Interviewer: The target is a ketohydroxyglutarate aldolase from Microbacteriaceae: MTEREPGDEPAHDEREYHPAMDWTKVSVTVDDEHLDTIDDVAEGLRERGMQVEQVLPSVGIVTGSAQDIAALNSVPGVASVDLEEGIDIGPPDQEIQ

The starting design is a 72-residue minibinder: SSEEEMEEILKELAKVVLEMLEEKKKKLDPGSTNYRIIRIYQNILRRVLRNGASPEEMSILIRTTLRFLARI

A model of the two together, with the target as the first chain:
């Protein structure tokens, strides 16, 4: 039964149903061969679930938020995906995926 | 004006970041993915120094490049 009941923790069920897929603020750098087609790259990022906030042709960067960071790396024209929150010097392989 | 001073500071910082990218690149295998990404950042930074960008855009590029450098 998924319906709310008095005294239950309905947030508990909803949280367990959506494990580990938090929104992360990201900056995506576009390779220099795709600078003139950055809008196509941004569309590819949207198709992979990124909520695009800024498309910055001058600097080749698309900013926004995403849940599945690794999926963004497969978009044609993406050179690098970097997390905007905190400088994390630790395991860099987590962010390259 | 202070805005013009900010633009000059950001241009000088971009030149420093270009040098940092060059130093890191020398330590990497030319066939590696990180070497290729460094060249992409260098090409973008050089293009921005030629063509200009707003202080906000320049700041974003510099921070993104520094985050990448910190990871590799």
């Amino acid at each position: 039964m998924t319906e709310r009941e008095p005294g239950d923790e309905p947030a508990h069920d909803e949280r367990e149903y959506h494990p580990a897929m938090d929104w992360t603020k990201v900056s995506v750098t576009v390779d220099d061969e795709h600078l003139d087609t950055i809008d196509d790259v941004a569309e590819g990022l949207r198709e992979r679930g990124m909520q695009v906030e800024q498309v910055l042709p001058s600097v080749g960067i698309v900013t926004g938020s995403a849940q599945d960071i690794a999926a963004l790396n497969s978009v044609p024209g993406v050179a690098s995906v970097d997390l905007e929150e905190g400088i994390d010097i630790g395991p860099p392989d987590q962010e390259i995926q | 004006s202070s805005e013009e001073e900010m633009e000059e500071i950001l241009k000088e910082l971009a030149k420093v970041v270009l040098e940092m990218l060059e130093e890191k690149k020398k330590k990497l295998d030319p066939g590696s993915t990180n070497y290729r990404i460094i060249r992409i950042y260098q090409n973008i930074l050089r293009r921005v120094l030629r063509n200009g960008a707003s202080p906000e855009e320049m700041s974003i590029l510099i921070r993104t490049t520094l985050r990448f450098l910190a990871r590799i």

How does it sit?

Designer: Its second and third helices lie across the target's strands and loops. Binder Ile44, Val48, Ile60 and Leu61 cover a hydrophobic patch formed by target Leu56, Val59 and Ile61, with polar contacts nearby. All structures and outcomes here are computed predictions; none is measured.

Interviewer: The first round changes binder Ala53 to Gly, Ile60 to Lys and Ala70 to Ile. Ala53 grazes target Ser58 and Val59, Ile60 rests on Leu56 and Ile61, and Ala70 has no steady partner.

Designer: That variant scores far below the start. The pose shifts, and Lys60 forms a salt bridge with target Asp32. A charge may suit the hydrophobic patch poorly, though no mutation is isolated.

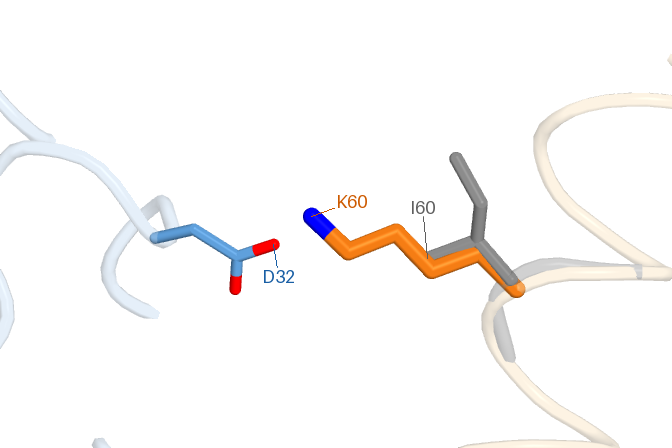
Ile60 to Lys near target Asp32, with the old binder overlaid on the new pose; old side chains are gray, new ones orange and target residues blue. In every panel, a dashed line is a polar contact in that particular model; the description keeps to bonds found in a majority of the models.

Interviewer: What about Arg47 to His, Glu57 to Tyr and Ala70 to His? Arg47 touches target Leu35 and pairs with Asp36; Glu57 hydrogen-bonds to Ser58 and touches Val59.

Designer: By the model, it is much less likely to bind than the start. No reliable pose emerges, so its contacts cannot be read.

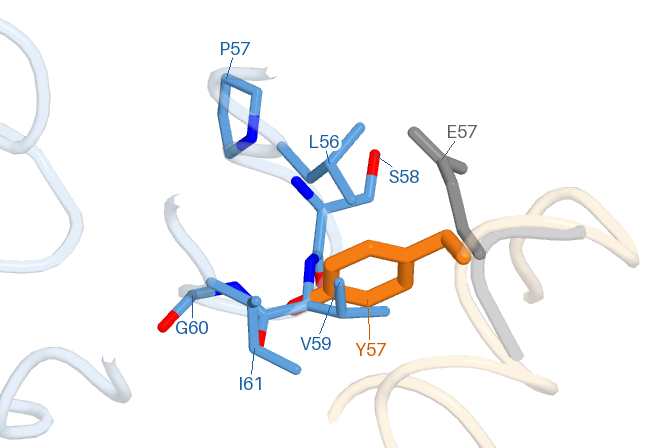
Glu57 to Tyr, overlaid on the earlier pose near target Ser58 and Val59.

Interviewer: And Glu57 to Tyr alone, at that same Ser58 contact?

Designer: It is far inferior by the score, again without a dependable pose. This mutation suffices to do the damage, perhaps because the ring crowds the target's loop.

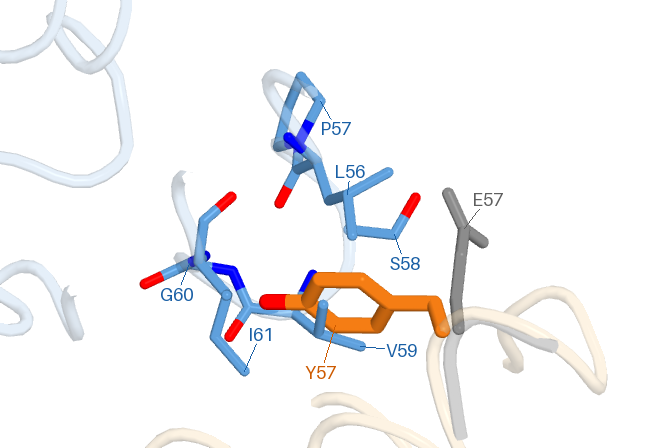
Glu57 to Tyr, overlaid on the earlier pose beside target Leu56 through Ile61.

Interviewer: Next come Thr33 to Arg, Ile62 to Val and Arg67 to Asn. Only Arg67 has a steady partner, target Glu84.

Designer: This is expected to be a stronger binder and becomes the working design. Asn67 hydrogen-bonds to the backbone of target Leu83, while the other two make no lasting contact. A short amide may fit there well, but the credit is shared.

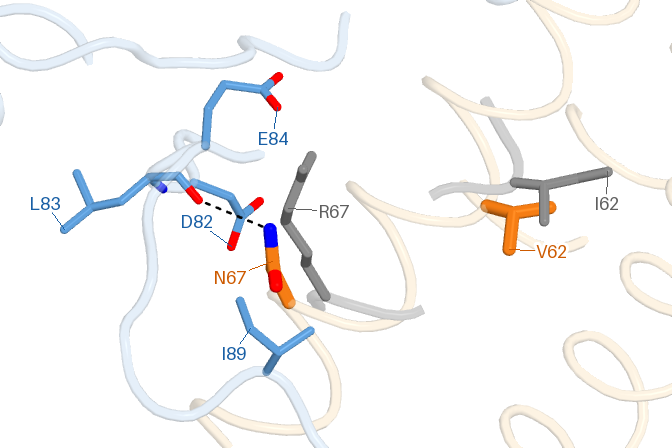
Arg67 to Asn and Ile62 to Val, with target Leu83 and Glu84.

Interviewer: Now Ile40 to Arg, Arg63 to Leu and Phe68 to Leu? Ile40 lies against target Asp31, Arg63 brushes Glu84, and Phe68 skims Ser80 and Asp82.

Designer: It scores far below the working design, and its placement is uncertain. Altered packing at 40 or 68 could be responsible, but their effects cannot be separated.

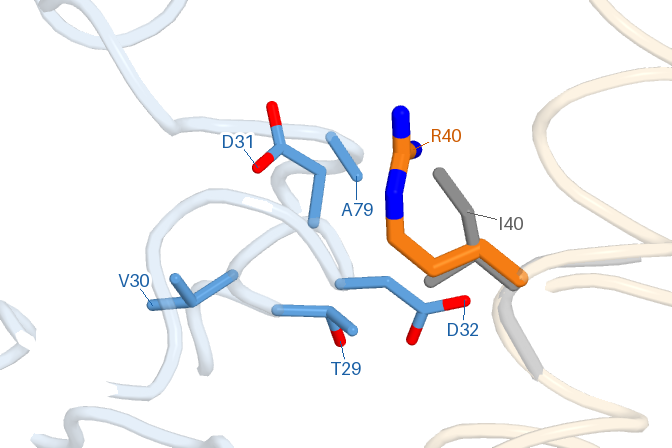
Ile40 to Arg, overlaid on the earlier pose near target Asp31 and Ala79.

Interviewer: Binder Ile44 leans on target Val59. What does Ile44 to Val do?

Designer: The score holds about level, so Ile stays. Valine still reaches Val59, suggesting the extra carbon is dispensable.

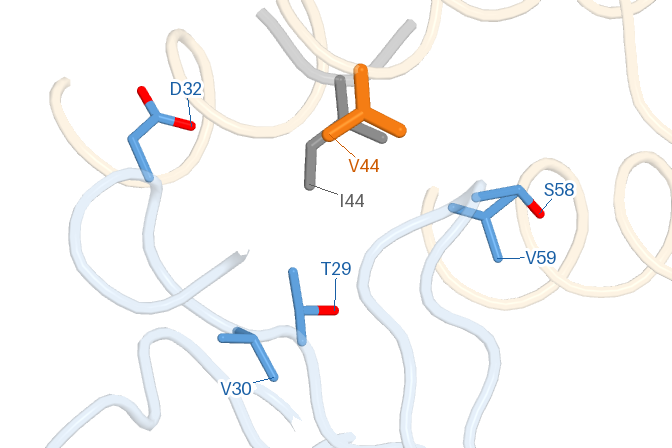
Ile44 to Val beside target Val59.

Interviewer: And Tyr41 to Thr? The tyrosine rests on target Thr29 and hydrogen-bonds to it and to Asp82.

Designer: The variant is predicted to bind more tightly, and Thr41 is kept. It only grazes Thr29, but binder Arg33 gains a hydrogen bond to target Asn73. Removing the ring may let the helix settle differently.

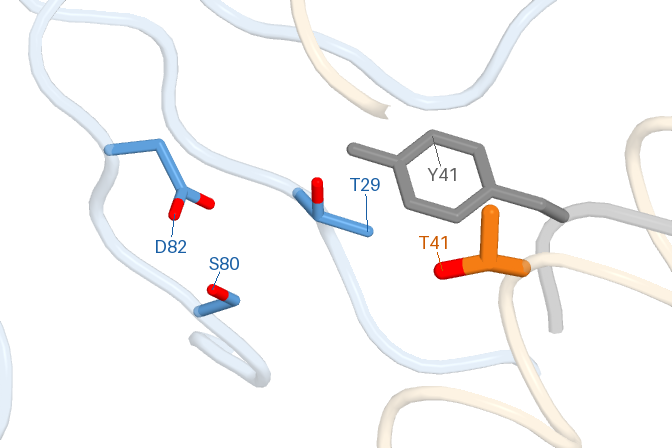
Tyr41 to Thr, with target Thr29, Ser80 and Asp82.

Interviewer: Take Leu10 to Ile, Arg33 to Lys and Asn67 to Phe. Leu10 brushes target Ile89, Arg33 bonds to Asn73 and the Ala79 backbone, and Asn67 to the backbone of Leu83 and Glu84.

Designer: That is expected to be a weaker binder than the working design. Ile10 and Lys33 have no steady partners, Phe67 lies against target Leu83 through Glu85, and binder Arg63 pairs with Glu84. The new contacts apparently cannot repay the lost hydrogen bonds.

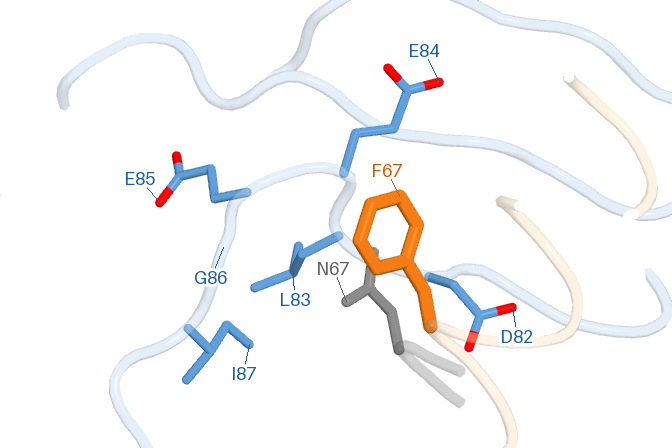
Asn67 to Phe beside target Leu83, Glu84 and Glu85.

Interviewer: What of Ile60 to Val, Leu61 to Gly and Arg63 to Ile? The first two cover the hydrophobic patch, and Arg63 touches target Ile89.

Designer: The set is inferior by the score and is dropped. Val60 keeps its partners, Gly61 hardly reaches the patch, and Ile63 loses contact. Glycine may leave a cavity and loosen the helix, though it is not tested alone.

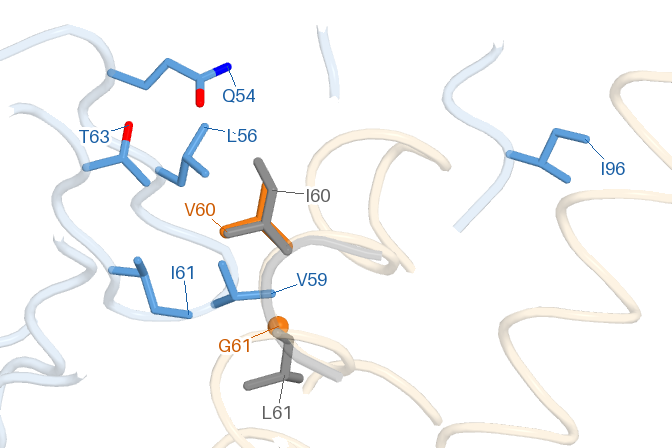
Ile60 to Val and Leu61 to Gly, with target Leu56, Val59 and Ile61.

Interviewer: Glu56 to Leu, where the binder just brushes target Gln54?

Designer: It scores about the same, and Glu stays. Leucine's contact is equally faint, which may explain the indifference.

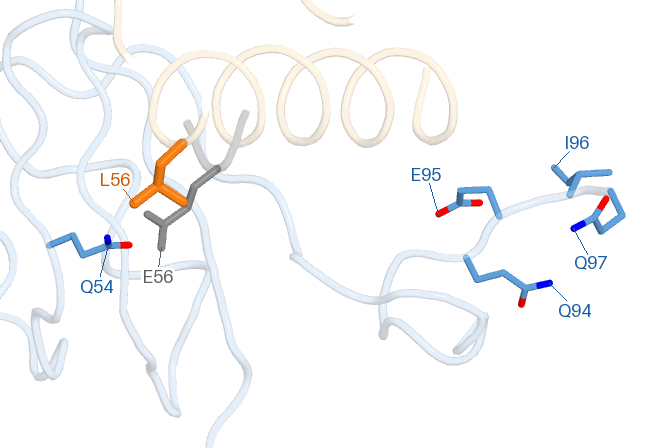
Glu56 to Leu near target Gln54.

Interviewer: Then Ser2 to Pro, Met6 to Glu and Glu57 to Ser? Ser2 has no partner, Met6 touches target Pro91, and Glu57 meets Ser58 and Val59.

Designer: By the model, binding is about as likely as before, so none is kept. Glu6 leaves Pro91, and Ser57 touches Val59 without bonding to Ser58. That hydrogen bond seems optional, pointing to bulk as tyrosine's problem.

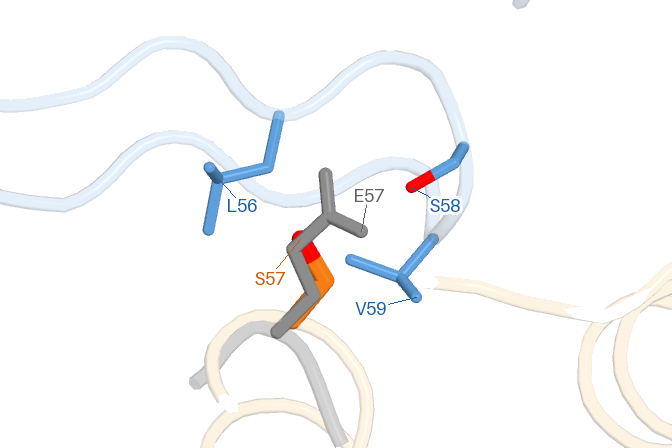
Glu57 to Ser beside target Ser58 and Val59.

Interviewer: How about Glu4 to Ala, which starts with no steady target contact?

Designer: The score is essentially unchanged, and Glu remains. Ala4 has no partner either. Binder Glu57 loses its bond to target Ser58, again at no evident cost.

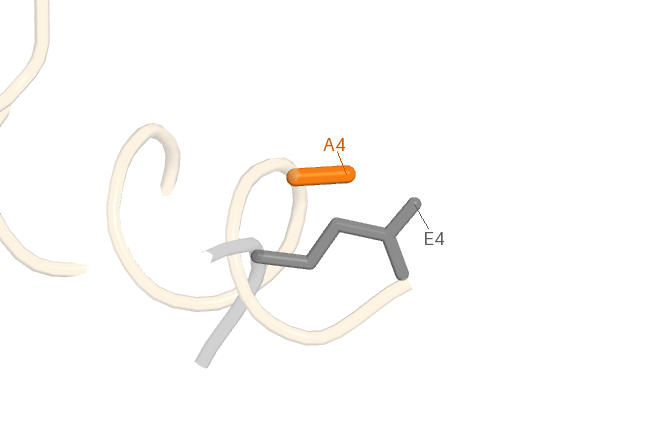
Glu4 to Ala, with no target residue close enough to draw.

Interviewer: Consider Met6 to Arg, Leu28 to Val and Ile44 to Ala. Met6 touches target Pro91, Leu28 has no partner, and Ile44 meets Val59.

Designer: This one is more likely to bind, by the model, and becomes the working design. Arg6 and Val28 make no steady contact, Ala44 only skims Val59, and binder Arg36 gains a salt bridge to target Glu33. Less bulk at 44 might let the helix shift, but valine there changed little, and no mutation is isolated.

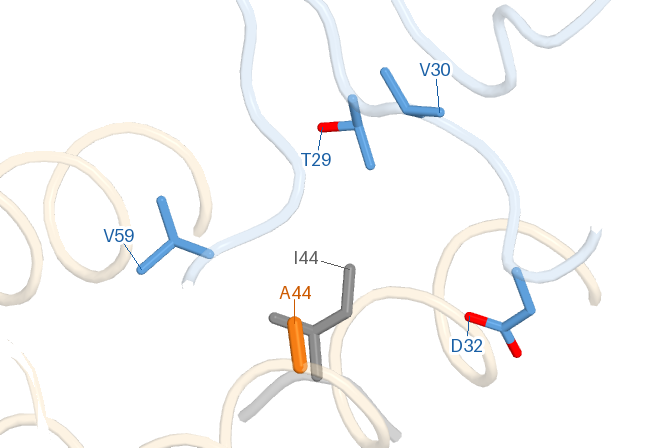
Ile44 to Ala near target Val59 and Asp32.

Interviewer: Binder Ala70 now rests on target Ile87. What happens with Ala70 to Asp?

Designer: It scores on a par with the working design, so Ala stays. Asp70 loses that contact, which apparently matters little.

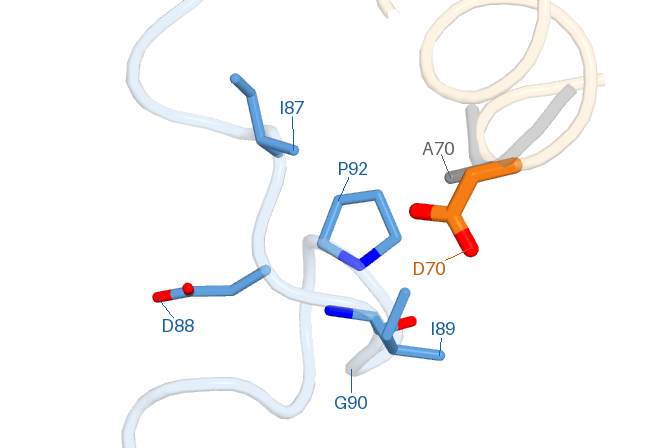
Ala70 to Asp near target Ile87.

Interviewer: And Arg36 to Lys, where arginine bridges to target Asp31 and Glu33?

Designer: Predicted binding is much the same, and Arg is retained. Lysine holds neither bridge, so these pairs may contribute little, as is common for charges exposed to water.

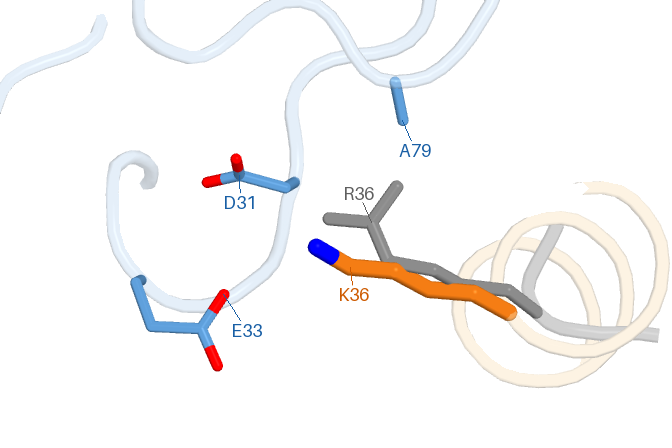
Arg36 to Lys, with target Asp31 and Glu33.

Interviewer: Ala70 to Val, at that contact with target Ile87?

Designer: The two are comparable by the score, and Ala remains. Valine only grazes Ile87, so its added bulk seems to buy nothing.

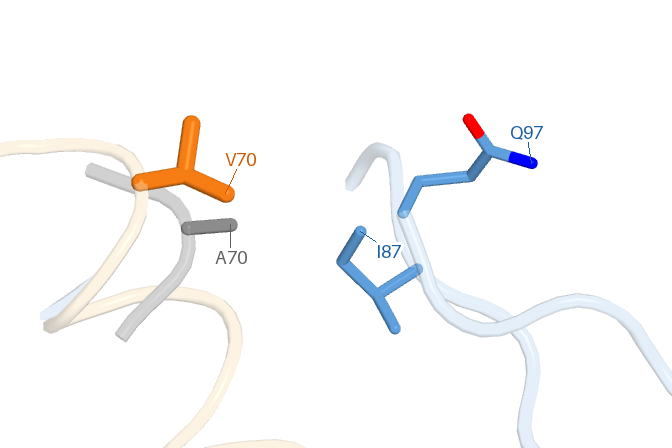
Ala70 to Val beside target Ile87.

Interviewer: What about Leu61 to Tyr? The leucine sits on target Val59 and Ile61.

Designer: It is predicted to bind far more weakly. Tyrosine touches the same residues, while binder Val48 gains contact with Val59 and Arg36 loses Glu33. These contacts hardly explain so large a drop; the ring may simply fit poorly.

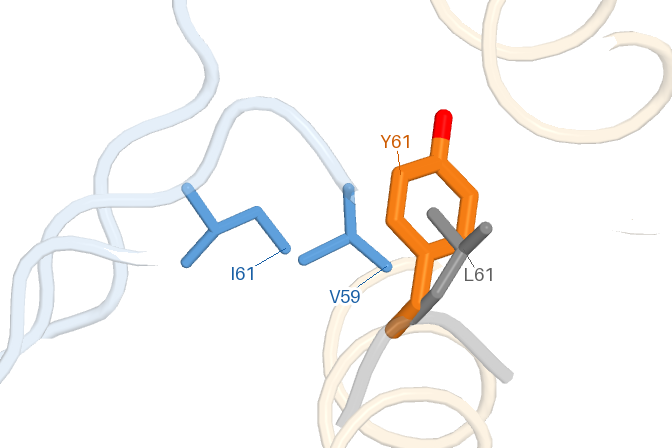
Leu61 to Tyr against target Val59 and Ile61.

Interviewer: Which design comes out best?

Designer: The one carrying Met6 to Arg, Leu28 to Val, Thr33 to Arg, Tyr41 to Thr, Ile44 to Ala, Ile62 to Val and Arg67 to Asn. It scores far above the start, with a confidently predicted interface.

Its sequence is: SSEEEREEILKELAKVVLEMLEEKKKKVDPGSRNYRIIRITQNALRRVLRNGASPEEMSILVRTTLNFLARI

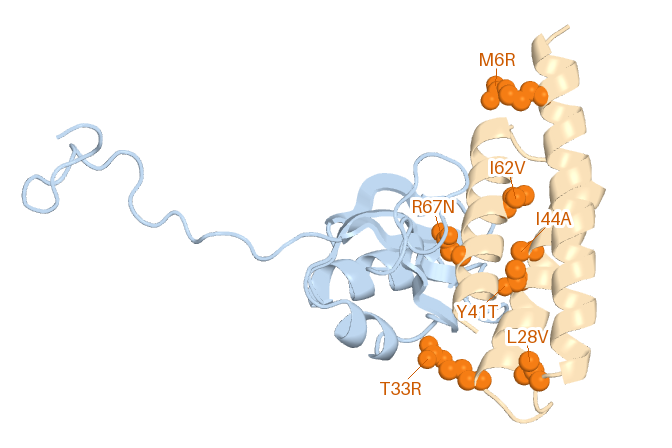
The final complex, with the target pale blue, the binder pale orange and changed side chains as orange spheres.

Interviewer: So what does this target want?

Designer: The predictions favor aliphatic side chains at binder positions 60 and 61, over target Leu56, Val59 and Ile61, with Ile37 and Ile40 packing nearby. They favor Asn67 bonding to the backbone around target Leu83, and Arg33 reaching Asn73 and Ala79. Binder Asn43, Thr64 and Arg71 also hydrogen-bond to the target, though they are never varied. Threonine is preferred to tyrosine at 41, position 44 can be small, and 4, 36, 56 and 70 tolerate some change. Avoid tyrosine at 57 or 61 and, on less direct evidence, a charge at 40 or 60, glycine at 61 and phenylalanine at 67.